A phenylalanine, set in a helix near a pair of aspartates, is the landmark of this site on an SseB family protein from Erysipelotrichaceae. The binder is a 63-residue minibinder with three helices. All structures and binding effects here are model predictions, and experiments might show something different.

Target sequence: MKRHDENEQIQNPKQLQLLLDQRRLPLTPEGEQKVLQQLAATVSSSHFLAVIQPVPEMSGSPEVPADHISHVTLLQADGKRYLPVFSCEEMMQYMPGKIDEHMQLYWADIVDLASFLSINRNVEAAVVNPGKDDLVLDLPLLTNLLNQYNTSPFIQA

Starting binder: MPRRRRPTFELYDPDGGDDEAYYFAAAFSDEPHRQAALARAARARLLSPDELLELFNWALRPQ

The predicted pose of the binder on its target:
């Protein structure tokens, strides 16, 4: 499956991006809460692109199983490490630094992100659209989103 | 007005020693690790809507 076109007709990256853009505007306290509430639900049902490198045996393969990923691209700030993820491929243009040509894109849901941060305790958080939105998803936030929205988010959206 | 600046991110250089072990930890690992994350979420204390939005607001701190 090249991408989840049929399943993603209910959820699209433009809705997430619209809410992120609205959050940048001056809002009333009531408007701010409404946008945040919609963002929490939308993030919980979203998939994000991570930048991965497969194990050498899978190098250059168009399909890489999750258990054949050897490395991921990370960012750093203030002595901490962050996992960059993107709401869509276009958002990669804002990432600081150049992604190596050997890296590949991998769709990850928030369960994958929470799993990653649980295993890799030295990574502080995932950051959505670094260089543009800088949405920080740390393990406590991801855990609580999963607790509240773990009801097959792609079907229930 | 809280004026905490979002840090400037830069690409992390993986050739700096022990950090390769973290790359190798199979970043999006097999089914047991996904299931552990889901189990942790199921046991988490349910936050009020205001508490969850407070966490999310910290995540979104704009310029």
């Amino acid at each position: 499956m090249k991408r989840h076109d049929e399943n993603e007709q209910i959820q699209n990256p433009k809705q997430l991006q619209l809410l992120l853009d609205q959050r940048r505007l001056p809002l009333t306290p009531e408007g701010e809460q409404k946008v945040l509430q919609q963002l929490a639900a939308t993030v919980s049902s979203s998939h994000f692109l991570a930048v991965i490198q497969p194990v050498p045996e899978m190098s250059g393969s168009p399909e890489v199983p999750a258990d054949h990923i050897s490395h991921v691209t990370l960012l750093q700030a203030d002595g901490k490490r962050y996992l960059p993820v993107f709401s869509c491929e276009e958002m990669m243009q804002y990432m600081p630094g150049k992604i190596d040509e050997h890296m590949q894109l991998y769709w990850a849901d928030i369960v994958d992100l929470a799993s990653f941060l649980s295993i890799n305790r030295n990574v502080e958080a995932a950051v959505v659209n670094p260089g543009k939105d800088d949405l920080v998803l740390d393990l406590p936030l991801l855990t609580n989103l999963l607790n509240q929205y773990n009801t097959s988010p792609f079907i229930q959206a | 007005m809280p004026r905490r600046r979002r840090p400037t991110f830069e690409l992390y250089d993986p050739d700096g020693g022990d950090d390769e072990a973290y790359y190798f930890a199979a970043a999006f690992s097999d089914e047991p690790h996904r299931q552990a994350a889901l189990a942790r979420a199921a046991r988490a204390r349910l936050l009020s809507p205001d508490e969850l939005l407070e966490l999310f607001n910290w995540a979104l701190r704009p310029q």

Each candidate makes one or more replacements in the binder and is compared with the baseline, the best design so far.

The first candidate carries L11P, in the loop before helix 1, where leucine only grazes target T73 to Q76 and M95 to K98. Once L11P is introduced, the binder is predicted to be neither tighter nor weaker. Proline rests against target P96 and G97, and its backbone hydrogen-bonds to Q76. These contacts bring no clear benefit, and leucine stays.

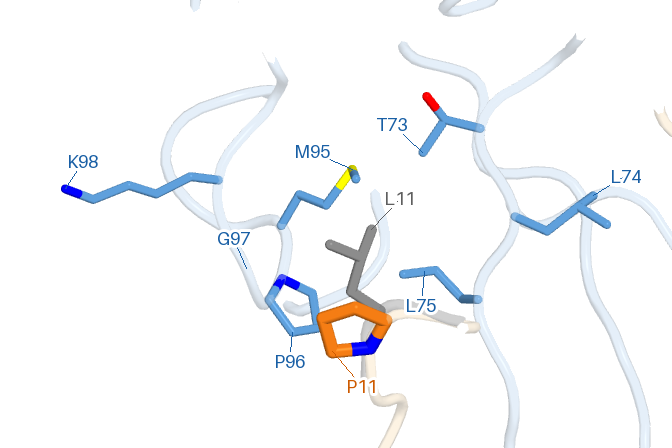
L11P beside target T73 to L75 and M95 to K98, with the old side chain gray, the new one orange and target residues blue. Each close-up shows one of several predicted models, with close polar atoms joined by dashes; the description keeps to bonds found in a majority of the models.

R34I replaces an arginine in helix 2 that forms salt bridges with target D109 and D112 and lies against V111. The prediction for R34I is probably a worse binder, and it is set aside. The variant cannot be placed reliably on the target, so its contacts are unknown. Isoleucine has no charge to offer the aspartates, which may explain the decline.

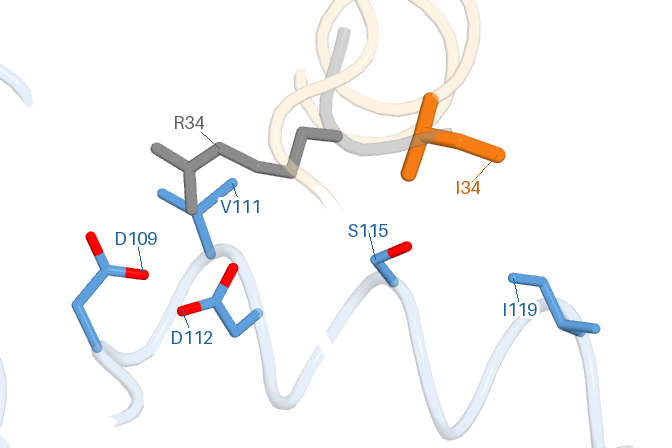
R34I laid onto the earlier design's pose, near target D109, V111 and D112.

F9Y changes a loop residue nestled among target L75, A77, Y82, V127 and D134. With F9Y applied, predicted binding is enhanced, and this becomes the baseline. Tyrosine keeps the largely nonpolar contacts but leaves D134, while binder L47 loses a backbone hydrogen bond to target Q148. The ring still suits this patch, though the contacts do not explain the gain.

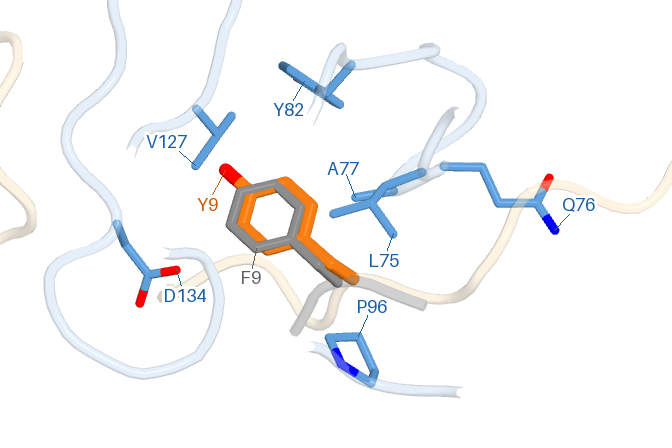
F9Y among target L75, A77, Y82, V127 and D134.

The next candidate combines E10R and L52Q. Binder E10 pairs backbone to backbone with target Q76, and L52, in helix 3, touches target L145, Q148 and Y149. The binder with both replacements is predicted to outbind the baseline, and both are kept. Arginine preserves the pairing and also leans on Q76, while glutamine only skims target N144, Q148 and Y149. Binder L11 and S29 gain hydrogen bonds to target Q76 and S115, although other contacts disappear. Neither replacement can be credited alone.

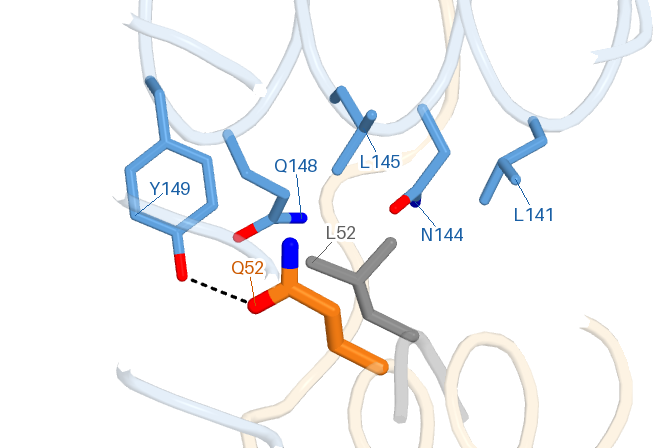
L52Q near target N144, L145, Q148 and Y149.

Y22R, A27S and H33Y come together. In helix 1, Y22 brushes target V72 to L74 and the backbone of A27 hydrogen-bonds to target N120; in helix 2, H33 meets target I119. Once these are introduced, the binder is expected to become tighter, and all three carry forward. Arginine makes no lasting contact, serine hydrogen-bonds to N120, and tyrosine stays against I119. Binder Y23 also settles onto target I119 and N120. A better fit around those two residues may be responsible, but the individual contributions are unresolved.

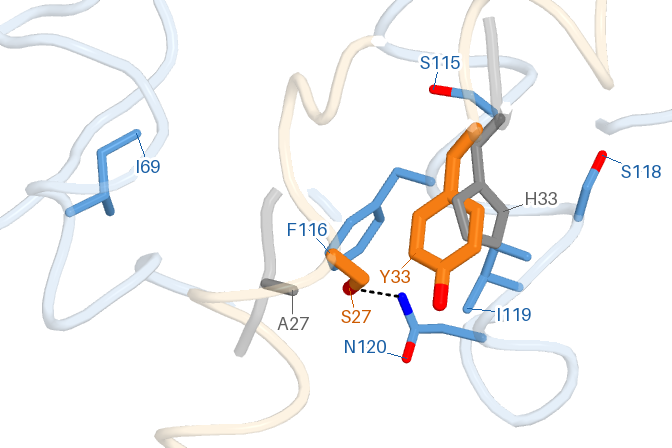
A27S and H33Y near target S115, F116, I119 and N120.

E31P alters a helix 2 glutamate with no persistent target contact. The computed verdict on E31P is a much worse binder, and it is dropped. Proline also stays clear of the target, so the contacts offer no explanation. Its rigid ring may disturb the local backbone that positions helix 2.

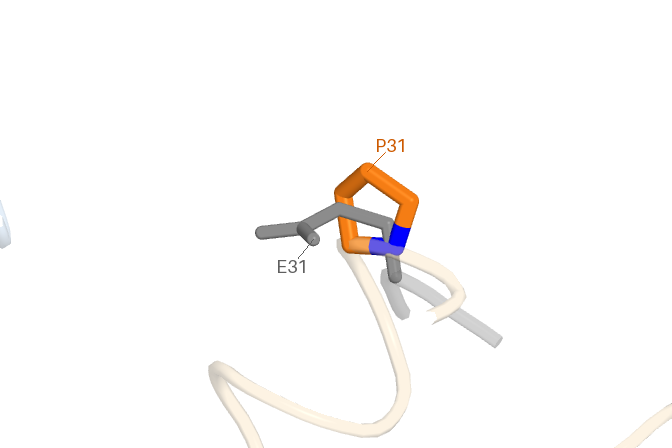
E31P, with no target residue close enough to be drawn.

A59S changes a helix 3 alanine in light contact with target D134, L135 and V136. With A59S applied, modelled binding is greatly reduced, so alanine stays. Serine has no stable contact, and binder R34 no longer lies as snugly against target D112. A hydroxyl may be poorly accommodated beside this nonpolar stretch, though the contact changes are small for so large an effect.

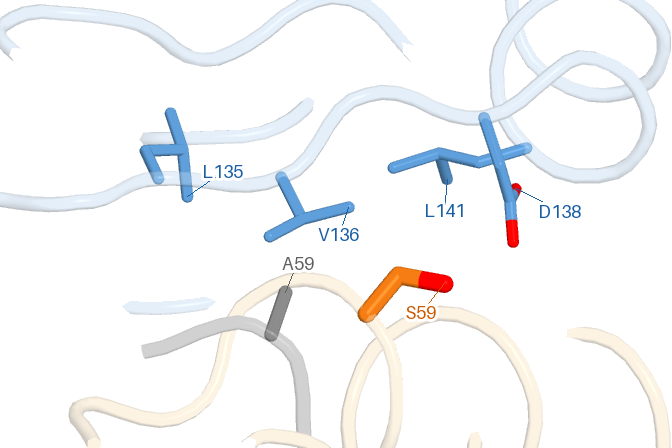
A59S beside target L135, V136, D138 and L141.

Y12F removes the hydroxyl from a loop tyrosine that pairs backbones with target L74 and lies along L74, L75, Q76 and R81. The binder with Y12F is predicted to underperform the baseline and is discarded. Phenylalanine keeps these contacts, but binder Y23 leaves target I119 and N120, and binder R61 approaches the like-charged target R23. Tyrosine hydrogen-bonds to target R81 in the starting design, which hints at a role for the hydroxyl, although that bond is not seen in the current baseline.

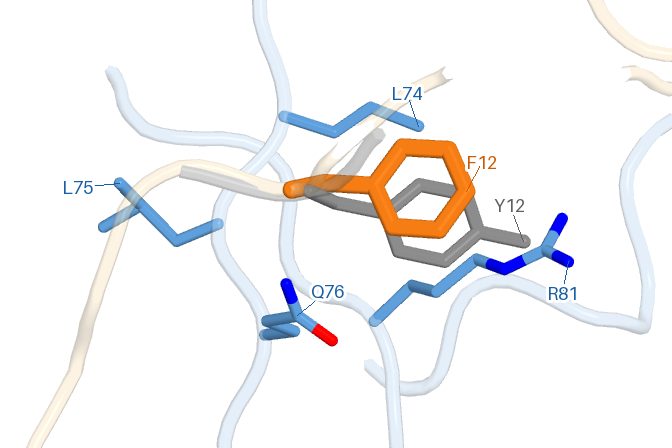
Y12F against target L74, L75, Q76 and R81.

Another candidate joins F28N, A37I and Q52H. Binder F28, in the loop after helix 1, fills a pocket of target A50, I52, V72, L83, Y106 and F116. Binder A37 sits against target A114 and S115, and binder Q52 now hydrogen-bonds to target N144 and Q148. Once these replacements are introduced, the binder is predicted to become far weaker, and none is kept. The whole binder shifts, with asparagine touching target A66, isoleucine V111 and histidine L145. Emptying the hydrophobic pocket is a plausible cause, but the other two changes could also contribute.

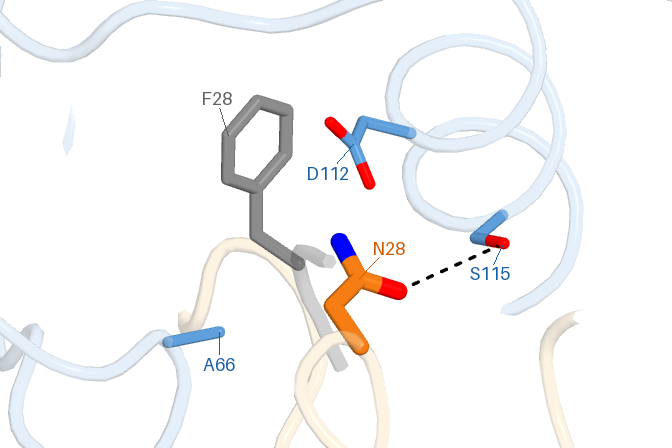
F28N near target A66, D112 and S115, with the old binder laid onto the new pose.

Y23I is paired with Q63R. Binder Y23 covers target I119 and N120, while the terminal Q63 has no regular partner. The forecast for this pair is a much worse binder, so the baseline stands. Isoleucine turns to target L74 and F116, which binder F24 gives up, and the new arginine just reaches target R24. This rearrangement of helix 1 may be costly, though neither replacement is tested alone.

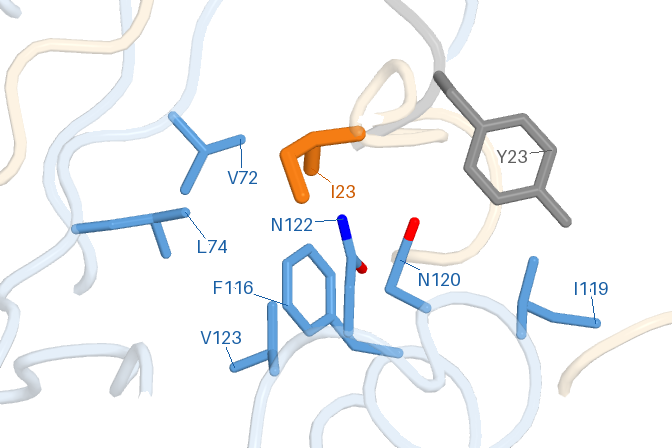
Y23I near target L74, F116, I119 and N120.

R10H revisits the arginine that pairs backbones with target Q76 and leans against it. With R10H applied, binding is presumably maintained, according to the prediction, and arginine remains. Histidine loses the extra contact but retains the pairing, suggesting that the backbone does most of the work here.

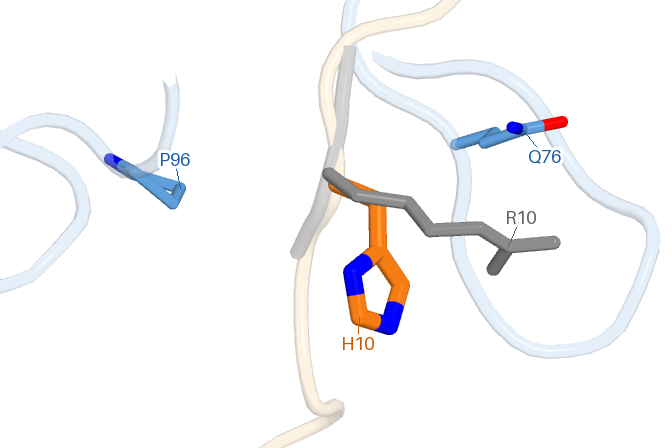
R10H beside target Q76 and P96.

F56W enlarges a helix 3 residue seated against target L36, L39, A40 and L141. The binder with F56W is computed to outbind the baseline and takes its place. Tryptophan keeps those partners and reaches target V43 and L145, so the larger ring probably fills this hydrophobic hollow more completely. Elsewhere, binder R6 gains a hydrogen bond to the backbone of target G131, and binder Q52 loses its bond to target N144.

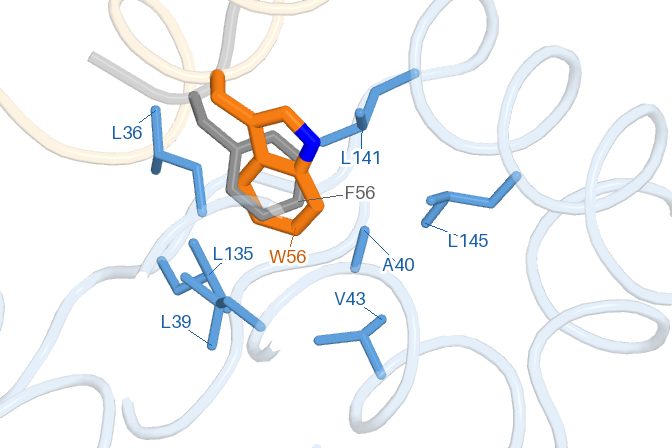
F56W among target L36, L39, A40, V43, L141 and L145.

Y23F trims the hydroxyl from the ring lying over target I119 and N120. Once Y23F is introduced, predicted binding is essentially unchanged, and tyrosine is retained. Phenylalanine covers the same residues, although binder R6 loses its bond to target G131. The ring appears to matter more than the hydroxyl.

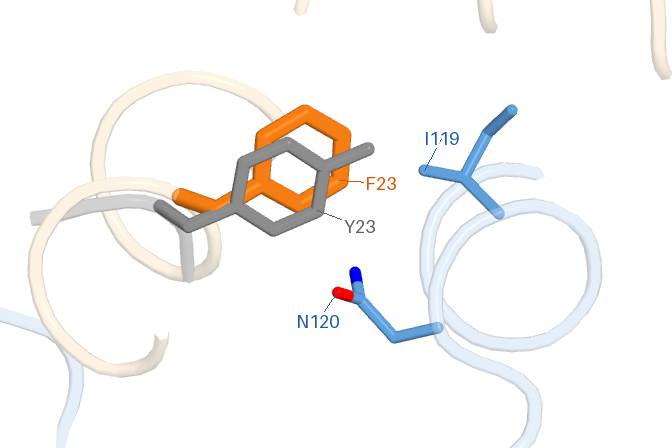
Y23F against target I119 and N120.

R40P replaces a helix 2 arginine that hydrogen-bonds to target S118. The modelled result for R40P is a much worse binder, and it is not adopted. Proline holds no target contact, and binder Y9 and Y23 lose target P130 and I119, respectively. Besides removing the side-chain bond, proline lacks the amide hydrogen a helix needs and probably distorts this one.

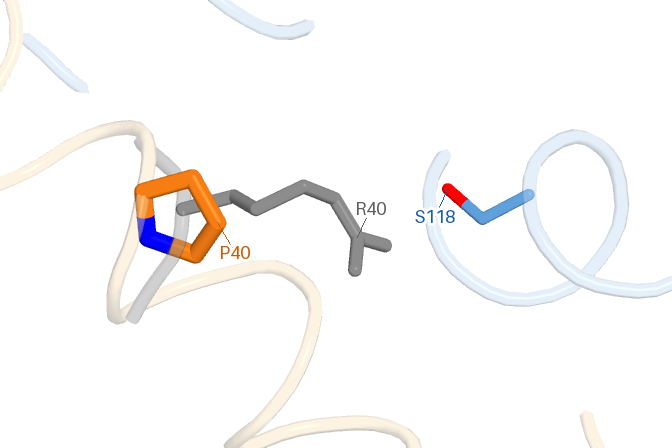
R40P near target S118.

F24I changes a helix 1 ring that spans target L74, F116, N120, N122 and V123. With F24I applied, binding is predicted to be reduced, so phenylalanine stays. Isoleucine touches only F116. Although still hydrophobic, the shorter, branched side chain apparently cannot cover the same surface.

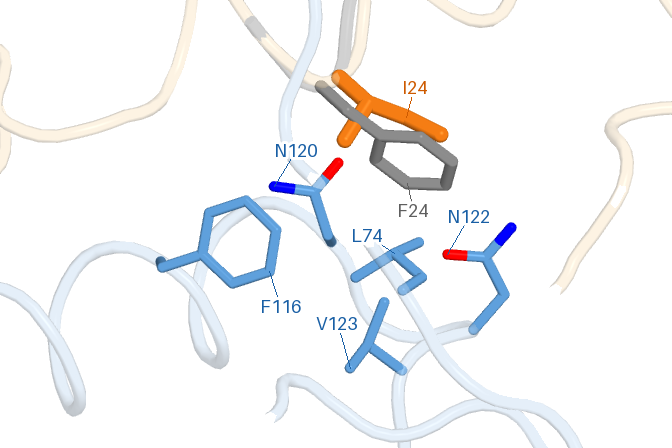
F24I among target L74, F116, N120, N122 and V123.

R34P concerns the arginine that bridges target D109 and D112 and rests on V111. The binder with R34P is predicted to underperform the baseline by a wide margin and is rejected. Proline merely grazes target V111 and S115, and binder F24 slips off target F116. Both replacements tried here remove the positive charge, a likely shared cause, and proline may strain the helix as well.

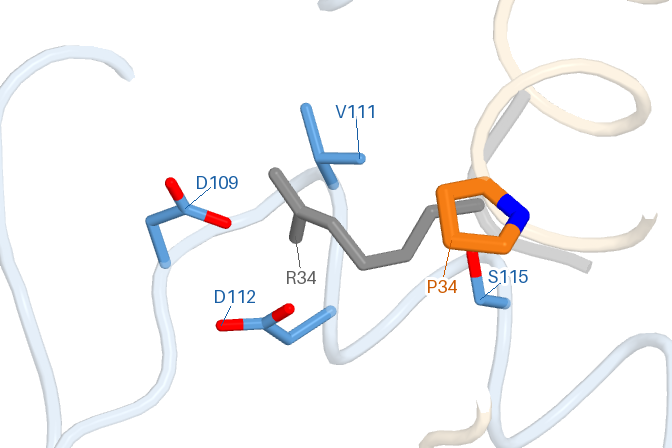
R34P near target D109, V111, D112 and S115.

The best design overall is the F56W candidate, which also carries F9Y, E10R, Y22R, A27S, H33Y and L52Q. It is predicted to bind far better than the starting binder, and its interface is modelled with confidence.

Final binder: MPRRRRPTYRLYDPDGGDDEARYFAASFSDEPYRQAALARAARARLLSPDEQLELWNWALRPQ

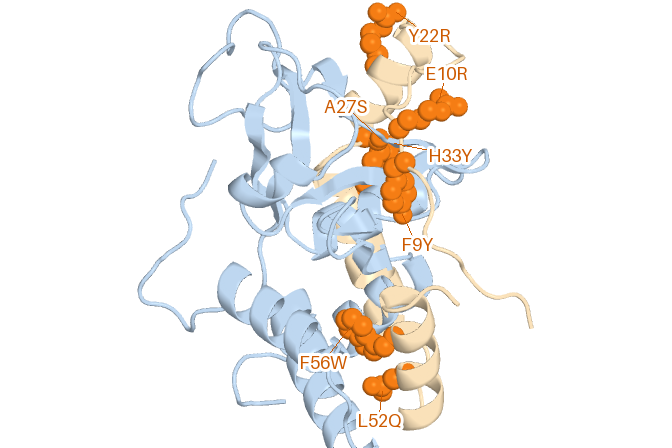
The final complex, with the target pale blue, the binder pale orange and side chains that differ from the start shown as orange spheres.

For this target, the predictions favor aromatic side chains on the hydrophobic patches: tryptophan at binder position 56 between target L39 and L141, phenylalanine at 24 beside target F116, and probably phenylalanine at 28 in the neighboring pocket. Tyrosine is preferred at binder positions 9 and 12, flanking a position 10 whose backbone pairs with target Q76, while either tyrosine or phenylalanine serves at 23. The polar contacts favor arginine at binder position 34, facing target D109 and D112, and possibly at 40, facing S118. Binder positions 10 and 11 tolerate some change. The predictions argue against serine in place of alanine at 59, isoleucine at 24 or 34, and proline at 31, 34 or 40 in helix 2, even where the residue replaced makes no steady contact with the target.